The binder, an antibody Fv, covered a surface of a DUF6894 domain-containing protein from Bradyrhizobium made up of strands, neighbouring loops and one face of a helix. This surface was rich in acidic side chains, with aromatic residues and arginines among them.

Target sequence: MRFYFDYQDSAGIILDDQGEELSDLAAARDAAMRYLAEGIRDHSPSGLTDKLSVFVRTRDVPIMTVSATIEVTAATPSGIDRKLS

Starting Fv: VH: QVQLVQSGAEVKKPGASVKVSCKASGYTSPNDLIHWVRQAPGQGLEWMGRIILGSPMRKYAPRLQDRVTMTRDTSTSTVYMELSSLRSEDTAVYYCARDGEDRSSVAKYWGQGTTVTVSS VL: DVVMTQSPLSLPVTLGQPASISCKSSQSLVDDDGEIYLNWFQQRPGQSPRRLIYEASKRSSGVPDRFSGSGSGTDFTLKISRVEAEDVGVYYCMQSLATPYTFGQGTRLEIK

The predicted pose of the binder on its target:
């Protein structure tokens, strides 16, 4: 079965025109997870929260989506100074 | 006109790494696929992997996946292939090849090749 | 991995005569939509590979019409109707159905 892997991040979506012949849905999910991991590794933050997605489809039919959310959270000083007005 | 220009020849010792560049000139398309293919002296062609210029998605030949890394710099329309833990068997000409504009158009454009020699 | 087998591996040909190169894959190179993932490349001595044929039978731009490709499924053929001196080199088939993409062993075409 031929699966296509479209990639989306904050810059937009890149459609897969080539696809890849894989044995089953589990193989397609594993491929999508690898692609998502490569996206996380390459990611340059555009803000404090970004979402990356890999959309898995046949030529015309959506199958599954794997996604990751990347959050950058500043360290908050522990509550050493609480003031009430 | 699409052209692929590769970095110059390299001489390396066993155990070292090599990083070969491939710059696309003409225009950039975020959908374009770049392949790396190598050819040992007197031997046939071996596909090493592929990367998309505008996307992190990449695929490596299983035989090389532990030693090959492909990266991209979209600002310069350049892709890179790095091969680590070099052996004498890695002596080859390394080519980049870019898909064409048509949906099924695989490896239409080829770089000039980069000779990598691994010797003690 | 899809195994690609070429024959012959050495092909001496008289100038002006036809040449034929066979390529066989270990599995069908046709997808459910009927697309064919077989490509042919020519490598002249000392040069980079040049794509001749994609989708089994479509000639790349700039490739002379004396080159033709045919076949489907697992059996494919590249034909040169009249061999010219400039056709000397090594010819490779390659499947692009499934990674890793794989090449045949190559066919060395020589003029007798």
């Amino acid at each position: 079965m031929r699966f296509y892997f479209d990639y989306q991040d904050s810059a937009g979506i890149i459609l897969d025109d080539q696809g890849e012949e894989l044995s089953d849905l589990a193989a397609a999910r594993d491929a999508a997870m690898r692609y998502l991991a490569e996206g996380i590794r390459d990611h340059s933050p555009s803000g404090l929260t970004d979402k990356l997605s890999v959309f898995v489809r046949t030529r015309d039919v959506p199958i599954m989506t794997v996604s990751a959310t990347i959050e950058v959270t500043a360290a908050t000083p522990s509550g050493i100074d609480r003031k009430l007005s | 006109q699409v052209q692929l220009v590769q970095s110059g020849a390299e001489v390396k010792k066993p155990g070292a790494s090599v990083k070969v560049s491939c710059k696309a000139s003409g225009y950039t398309s975020p959908n374009d696929l770049i392949h790396w293919v190598r050819q040992a002296p007197g031997q046939g062609l071996e596909w090493m992997g592929r990367i998309i210029l505008g996307s992190p998605m990449r695929k490596y030949a299983p035989r090389l996946q532990d030693r090959v890394t492909m990266t991209r710099d979209t600002s310069t329309s350049t892709v890179y292939m790095e091969l680590s833990s070099l052996r004498s068997e890695d002596t080859a000409v390394y080519y980049c090849a870019r898909d064409g504009e048509d949906r099924s158009s695989v490896a239409k454009y080829w770089g000039q090749g980069t000779t990598v020699t691994v010797s003690s | 991995d899809v195994v690609m087998t070429q024959s012959p591996l050495s092909l001496p040909v008289t100038l002006g005569q036809p040449a034929s190169i066979s390529c066989k894959s270990s599995q069908s190179l046709v997808d459910d939509d009927g697309e064919i993932y077989l490509n042919w490349f020519q490598q002249r001595p000392g040069q980079s590979p040049r794509r001749l044929i994609y989708e089994a039978s479509k000639r790349s731009s700039g490739v002379p019409d004396r080159f033709s490709g045919s076949g489907s499924g697992t059996d494919f053929t590249l034909k040169i109707s009249r061999v010219e001196a400039e056709d000397v080199g090594v010819y490779y088939c390659m499947q692009s159905l499934a990674t890793p993409y794989t090449f045949g062993q190559g066919t060395r075409l020589e003029i007798k």

All structures and effects on binding were computed, and none was measured. Residues are numbered sequentially along each chain; binder residues are marked VH or VL, and unmarked ones belong to the target. Each variant was made from and compared with the reference, the best design up to that point.

The first variant was VH N31->K + VH M57->L + VL L97->Q. VH N31 had grazed I14, L15 and D17, VH M57 had rested against F5, Y7 and Y35, and VL L97 had touched E21 while hydrogen-bonding to R2 through its backbone. Predicted binding was essentially unchanged, and the starting design remained the reference. VH K31 formed a salt bridge with D17, and the other two positions kept their partners.

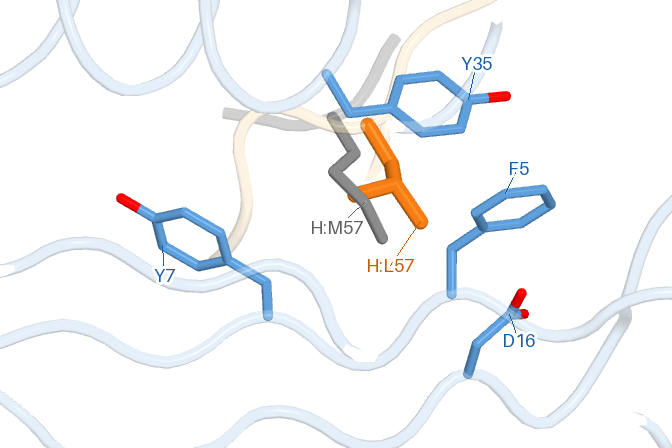
VH M57->L is shown near F5, Y7 and Y35, with the old side chain gray, the new one orange and target residues blue. In every panel, a dashed line is a polar contact in that particular model; the text follows the consensus of the predictions, so the two can differ.

VL L97->F alone altered the leucine that contacted R2 and E21. It was predicted to stabilize the complex and became the reference. Phenylalanine kept the same contacts, while VH P56 lost its contact with D42. The larger ring may have covered E21 better, but the contacts did not explain the gain.

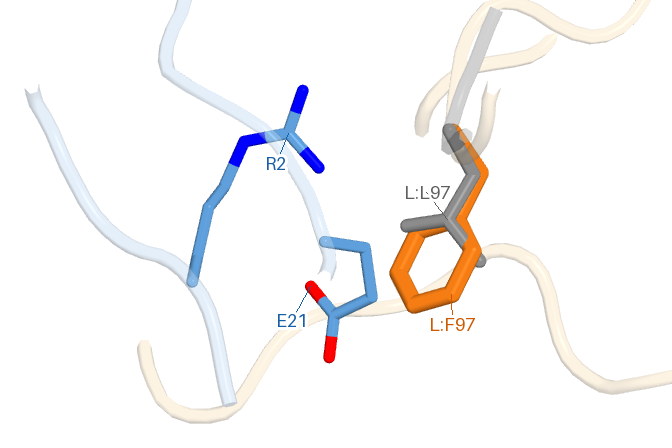
VL L97->F is shown beside R2 and E21.

VH P56->Y replaced a proline lying against Y7 and the helical residues E38 and G39. The calculation disfavored it. Tyrosine kept those partners and reached D42, but the salt bridge from VH R72 to D42 was lost, and VH N31 replaced VH S55 against I14. The bulky ring probably disturbed the fit of its neighbours.

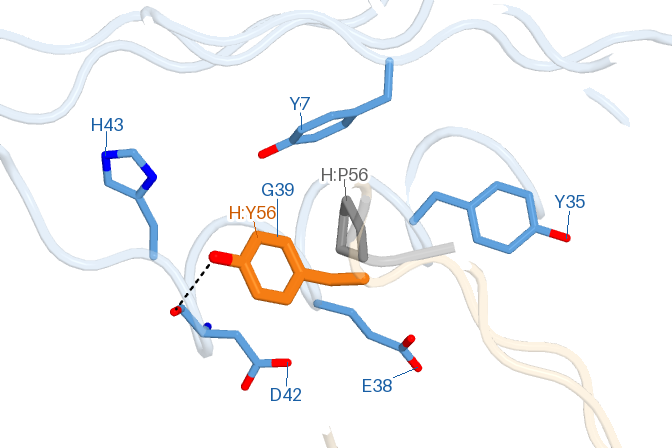
VH P56->Y is shown with Y7, E38, G39 and D42.

VH R58->D reversed the charge of an arginine that formed salt bridges with E38 and D42, close to R41. Predicted binding was reduced. Both bridges disappeared and the aspartate sat near E38, suggesting that repulsion had replaced attraction.

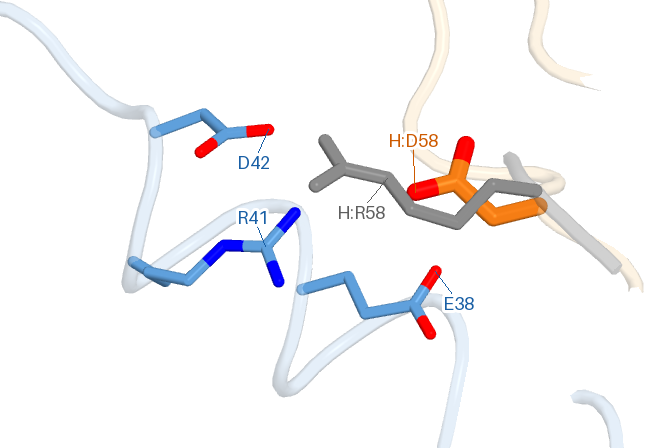
VH R58->D is shown facing E38, R41 and D42.

VL Y37->W enlarged a residue that both lay against R2 and hydrogen-bonded to it. The calculation showed no clear preference, and tyrosine was retained. Tryptophan lost the hydrogen bond but contacted R2 and Q18, so an aromatic face against the arginine may have mattered more than the hydroxyl group.

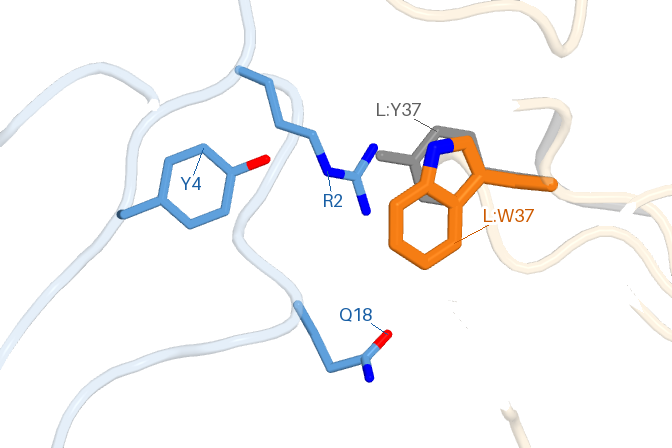
VL Y37->W is shown with R2, Y4 and Q18.

VH R58->Y put a neutral ring in place of the arginine paired with E38 and D42. This was predicted to destabilize the complex. Tyrosine touched both acids and hydrogen-bonded to D42. Elsewhere, VL E35 gained a salt bridge with R59 and VL Y101 engaged Q18, while VH R50 lost its bridge to E20. The new contacts apparently could not make up for the lost charge pairs.

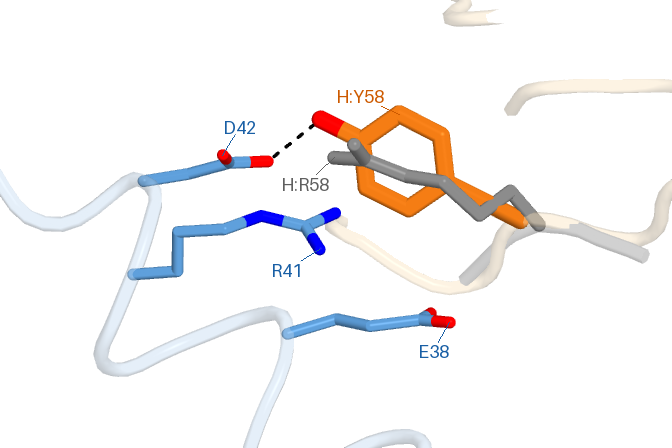
VH R58->Y is shown beside E38, R41 and D42.

VH K59->H changed a lysine that paired with E20 but lay near the like charge of R34. Predicted binding was about the same, and the reference stood. Histidine contacted and hydrogen-bonded to both E20 and Y35, plausibly an even exchange for the salt bridge.

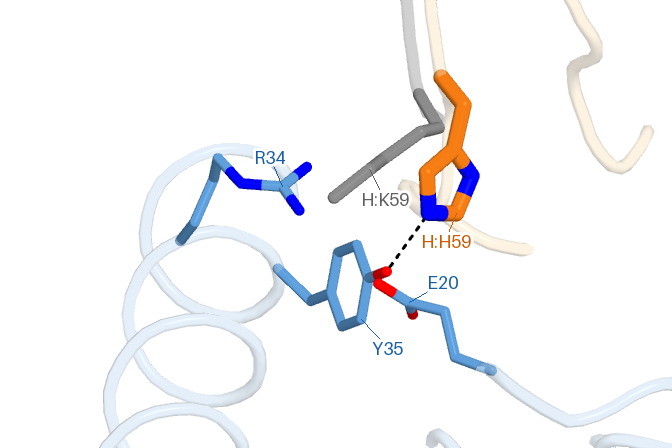
VH K59->H is shown among E20, R34 and Y35.

The next variant was VH P30->M + VH R58->E + VH S104->R. The proline had rested on I14, the arginine had bridged E38 and D42, and the serine had just reached Q18. The combination was disfavored by the calculation. VH M30 and VH R104 made only marginal contacts, and VH R50 lost its bridge to E20. VH E58 paired with R41 but faced the like charges of E38 and D42. Repulsion there would agree with the aspartate result, although this substitution was not isolated.

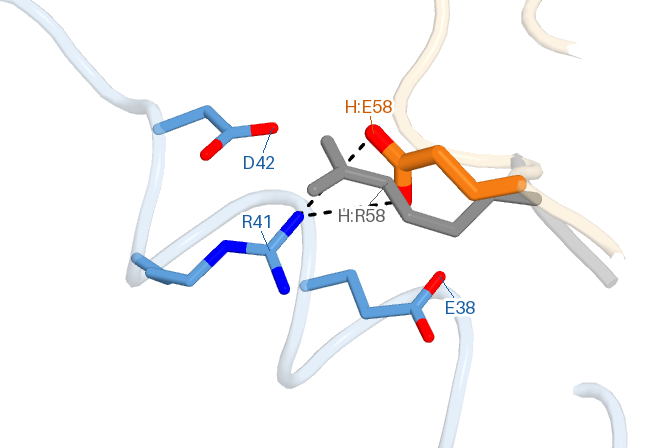
VH R58->E is shown with E38, R41 and D42.

VL Y37->E exchanged the tyrosine on R2 for an acid. Predicted binding was greatly reduced, and the Fv could not be placed reliably on the target. Although glutamate can pair with arginine, the contrast with tryptophan suggested that this position needed a broad ring.

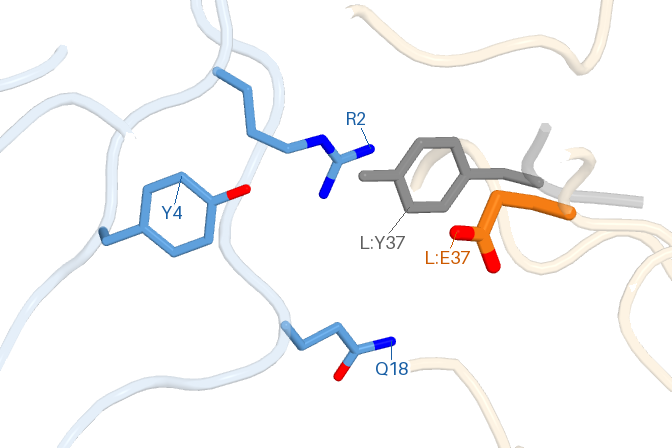
VL Y37->E is shown with R2, Y4 and Q18.

VL D33->E lengthened an acid that lay against R59 in a salt bridge. Predicted binding was effectively unchanged, so aspartate was kept. Glutamate made the same contacts, probably because the flexible arginine could accommodate an extra methylene group.

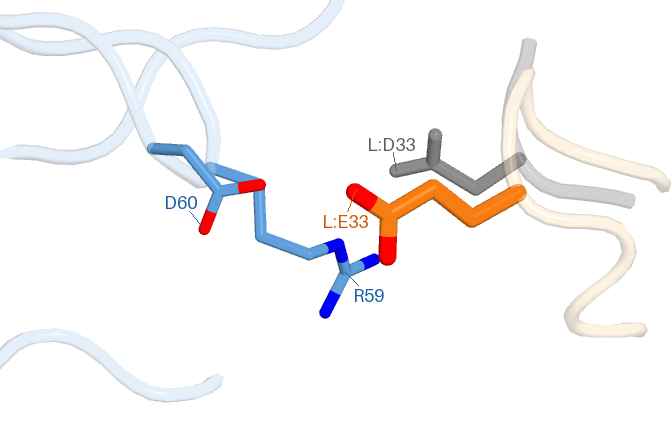
VL D33->E is shown near R59 and D60.

VH P30->Y + VH P56->L + VH R58->K altered the proline on I14, the proline on Y7, E38 and G39, and the arginine bridging E38 and D42. The set was predicted to destabilize the complex severely. The modelled arrangement was too uncertain for contacts to be assigned. Replacing both prolines may have loosened the loops, and lysine may have bridged the acids less well, but these effects could not be separated.

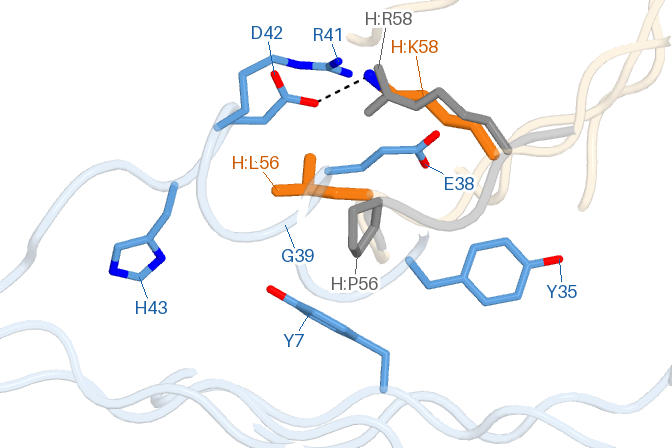
VH P56->L + VH R58->K are shown with Y7, E38, G39 and D42.

VH D99->N removed the charge from a residue in faint contact with Q18. Predicted binding was improved, and this variant, still carrying VL F97, became the reference. Asparagine formed a hydrogen bond with Q18. A neutral amide of similar size probably suited this target loop, which also carried the acids D16 and D17.

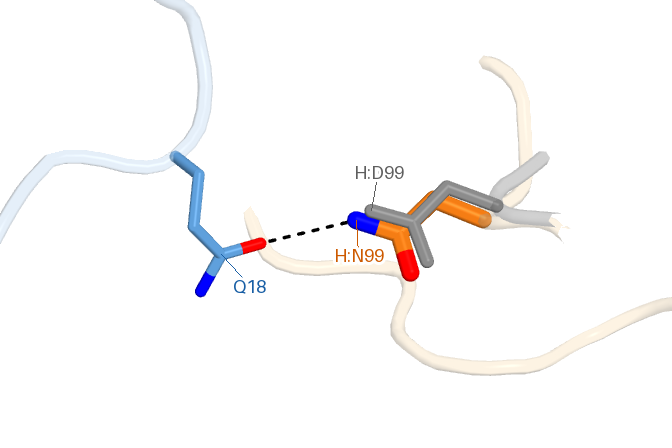
VH D99->N is shown beside Q18.

In VH G54->R + VH M57->V + VL E35->D, the outgoing glycine had skimmed I14, the methionine had lain against F5 and Y35, and the glutamate had paired with R59. The calculation favored the variant, and all three substitutions entered the reference. VH R54 lay against I14, VH V57 kept only Y35, and VL D35 preserved the salt bridge. VH N31 gained hydrogen bonds to D17 and the L15 backbone, while VH R50 exchanged its bridge to E20 for a hydrogen bond to the G19 backbone. Closer seating on this loop may explain the gain, which could not be credited to any one substitution.

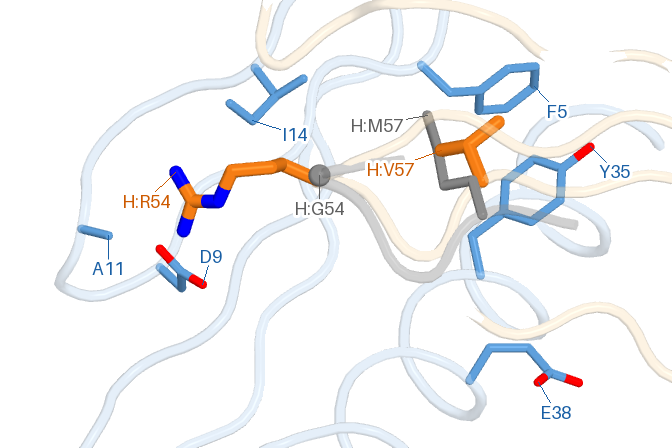
VH G54->R + VH M57->V are shown with F5, I14 and Y35.

VH N31->D + VH R54->H + VH S55->R changed the asparagine bonded to L15 and D17, the arginine on I14, and a serine against Y7 and I14. It was strongly disfavored by the calculation. VH R55 kept the serine's partners, paired with D16 and bonded to the F5 backbone. However, VH D31 lost its hydrogen bonds and faced D16 and D17, and VH H54 scarcely reached I14. VH P30 also lost I14, VL Y101 lost its bond to Q18, and VH R50 switched from G19 back to E20. Repulsion and poorer packing together probably outweighed the added contacts.

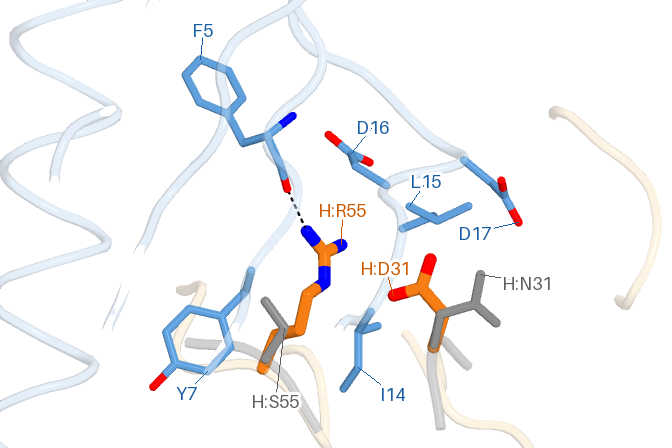
VH N31->D + VH S55->R are shown with F5, Y7, I14, D16 and D17.

VH L33->Y replaced a leucine resting against Q18. Predicted binding was reduced. Tyrosine kept that contact and added a hydrogen bond to D16, but VH P30 no longer lay against I14. The larger side chain may have displaced its own loop.

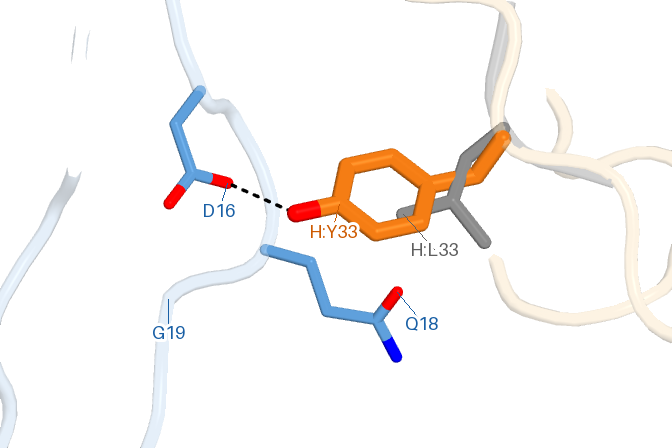
VH L33->Y is shown near D16, Q18 and G19.

VH N99->R put a long, positive side chain in place of the amide bonded to Q18. It was predicted to destabilize the complex greatly. Arginine formed a salt bridge with D17, but the Q18 bond was lost, as were the contacts of VH P30 with I14 and VH R50 with G19. Size and hydrogen-bond geometry seemed to count for more here than complementary charge.

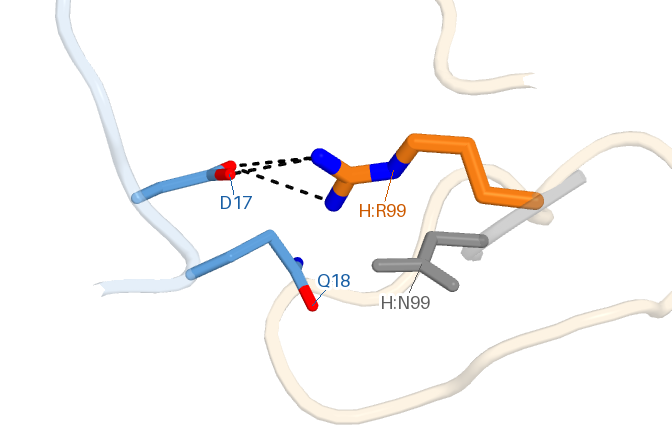
VH N99->R is shown beside D17 and Q18.

The best design of the series therefore carried VH G54->R + VH M57->V + VH D99->N + VL E35->D + VL L97->F. Its predicted binding was greatly improved over the start, and its interface was modelled with confidence.

Final Fv: VH: QVQLVQSGAEVKKPGASVKVSCKASGYTSPNDLIHWVRQAPGQGLEWMGRIILRSPVRKYAPRLQDRVTMTRDTSTSTVYMELSSLRSEDTAVYYCARNGEDRSSVAKYWGQGTTVTVSS VL: DVVMTQSPLSLPVTLGQPASISCKSSQSLVDDDGDIYLNWFQQRPGQSPRRLIYEASKRSSGVPDRFSGSGSGTDFTLKISRVEAEDVGVYYCMQSFATPYTFGQGTRLEIK

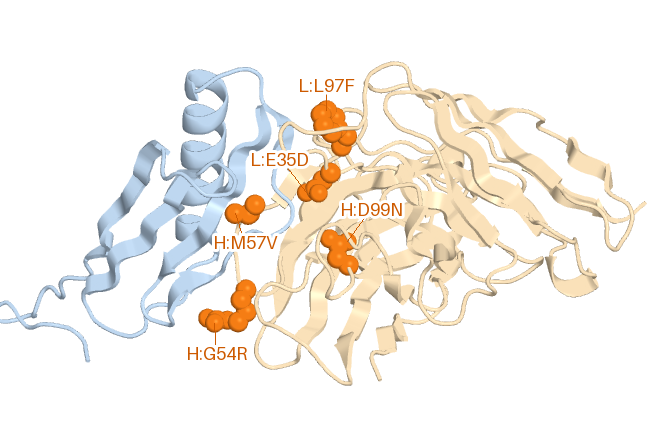
The final complex is shown with the target pale blue, the binder pale orange and the side chains that differ from the start as orange spheres.

Overall, the predictions favored a binder that met the target's helix with arginine at VH 58, paired with E38 and D42 and supported by VH R72, and with a compact proline at VH 56. Along I14 to G19, they favored a small neutral amide at VH 99 and leucine over tyrosine at VH 33, in a design where VH N31 supplied hydrogen bonds and VH P30, VH R54 and VH S55 covered I14. Around R2 and E21, the preferred side chains at VL 37 and VL 97 were aromatic, while acids at VL 31, VL 33 and VL 35 surrounded R59. Histidine at VH 59, glutamate at VL 33 and tryptophan at VL 37 were tolerated. The calculations argued against acids at VH 58 or VL 37, and less directly at VH 31, and against bulky replacements at VH 33, VH 56 or VH 99, even when these added a contact of their own.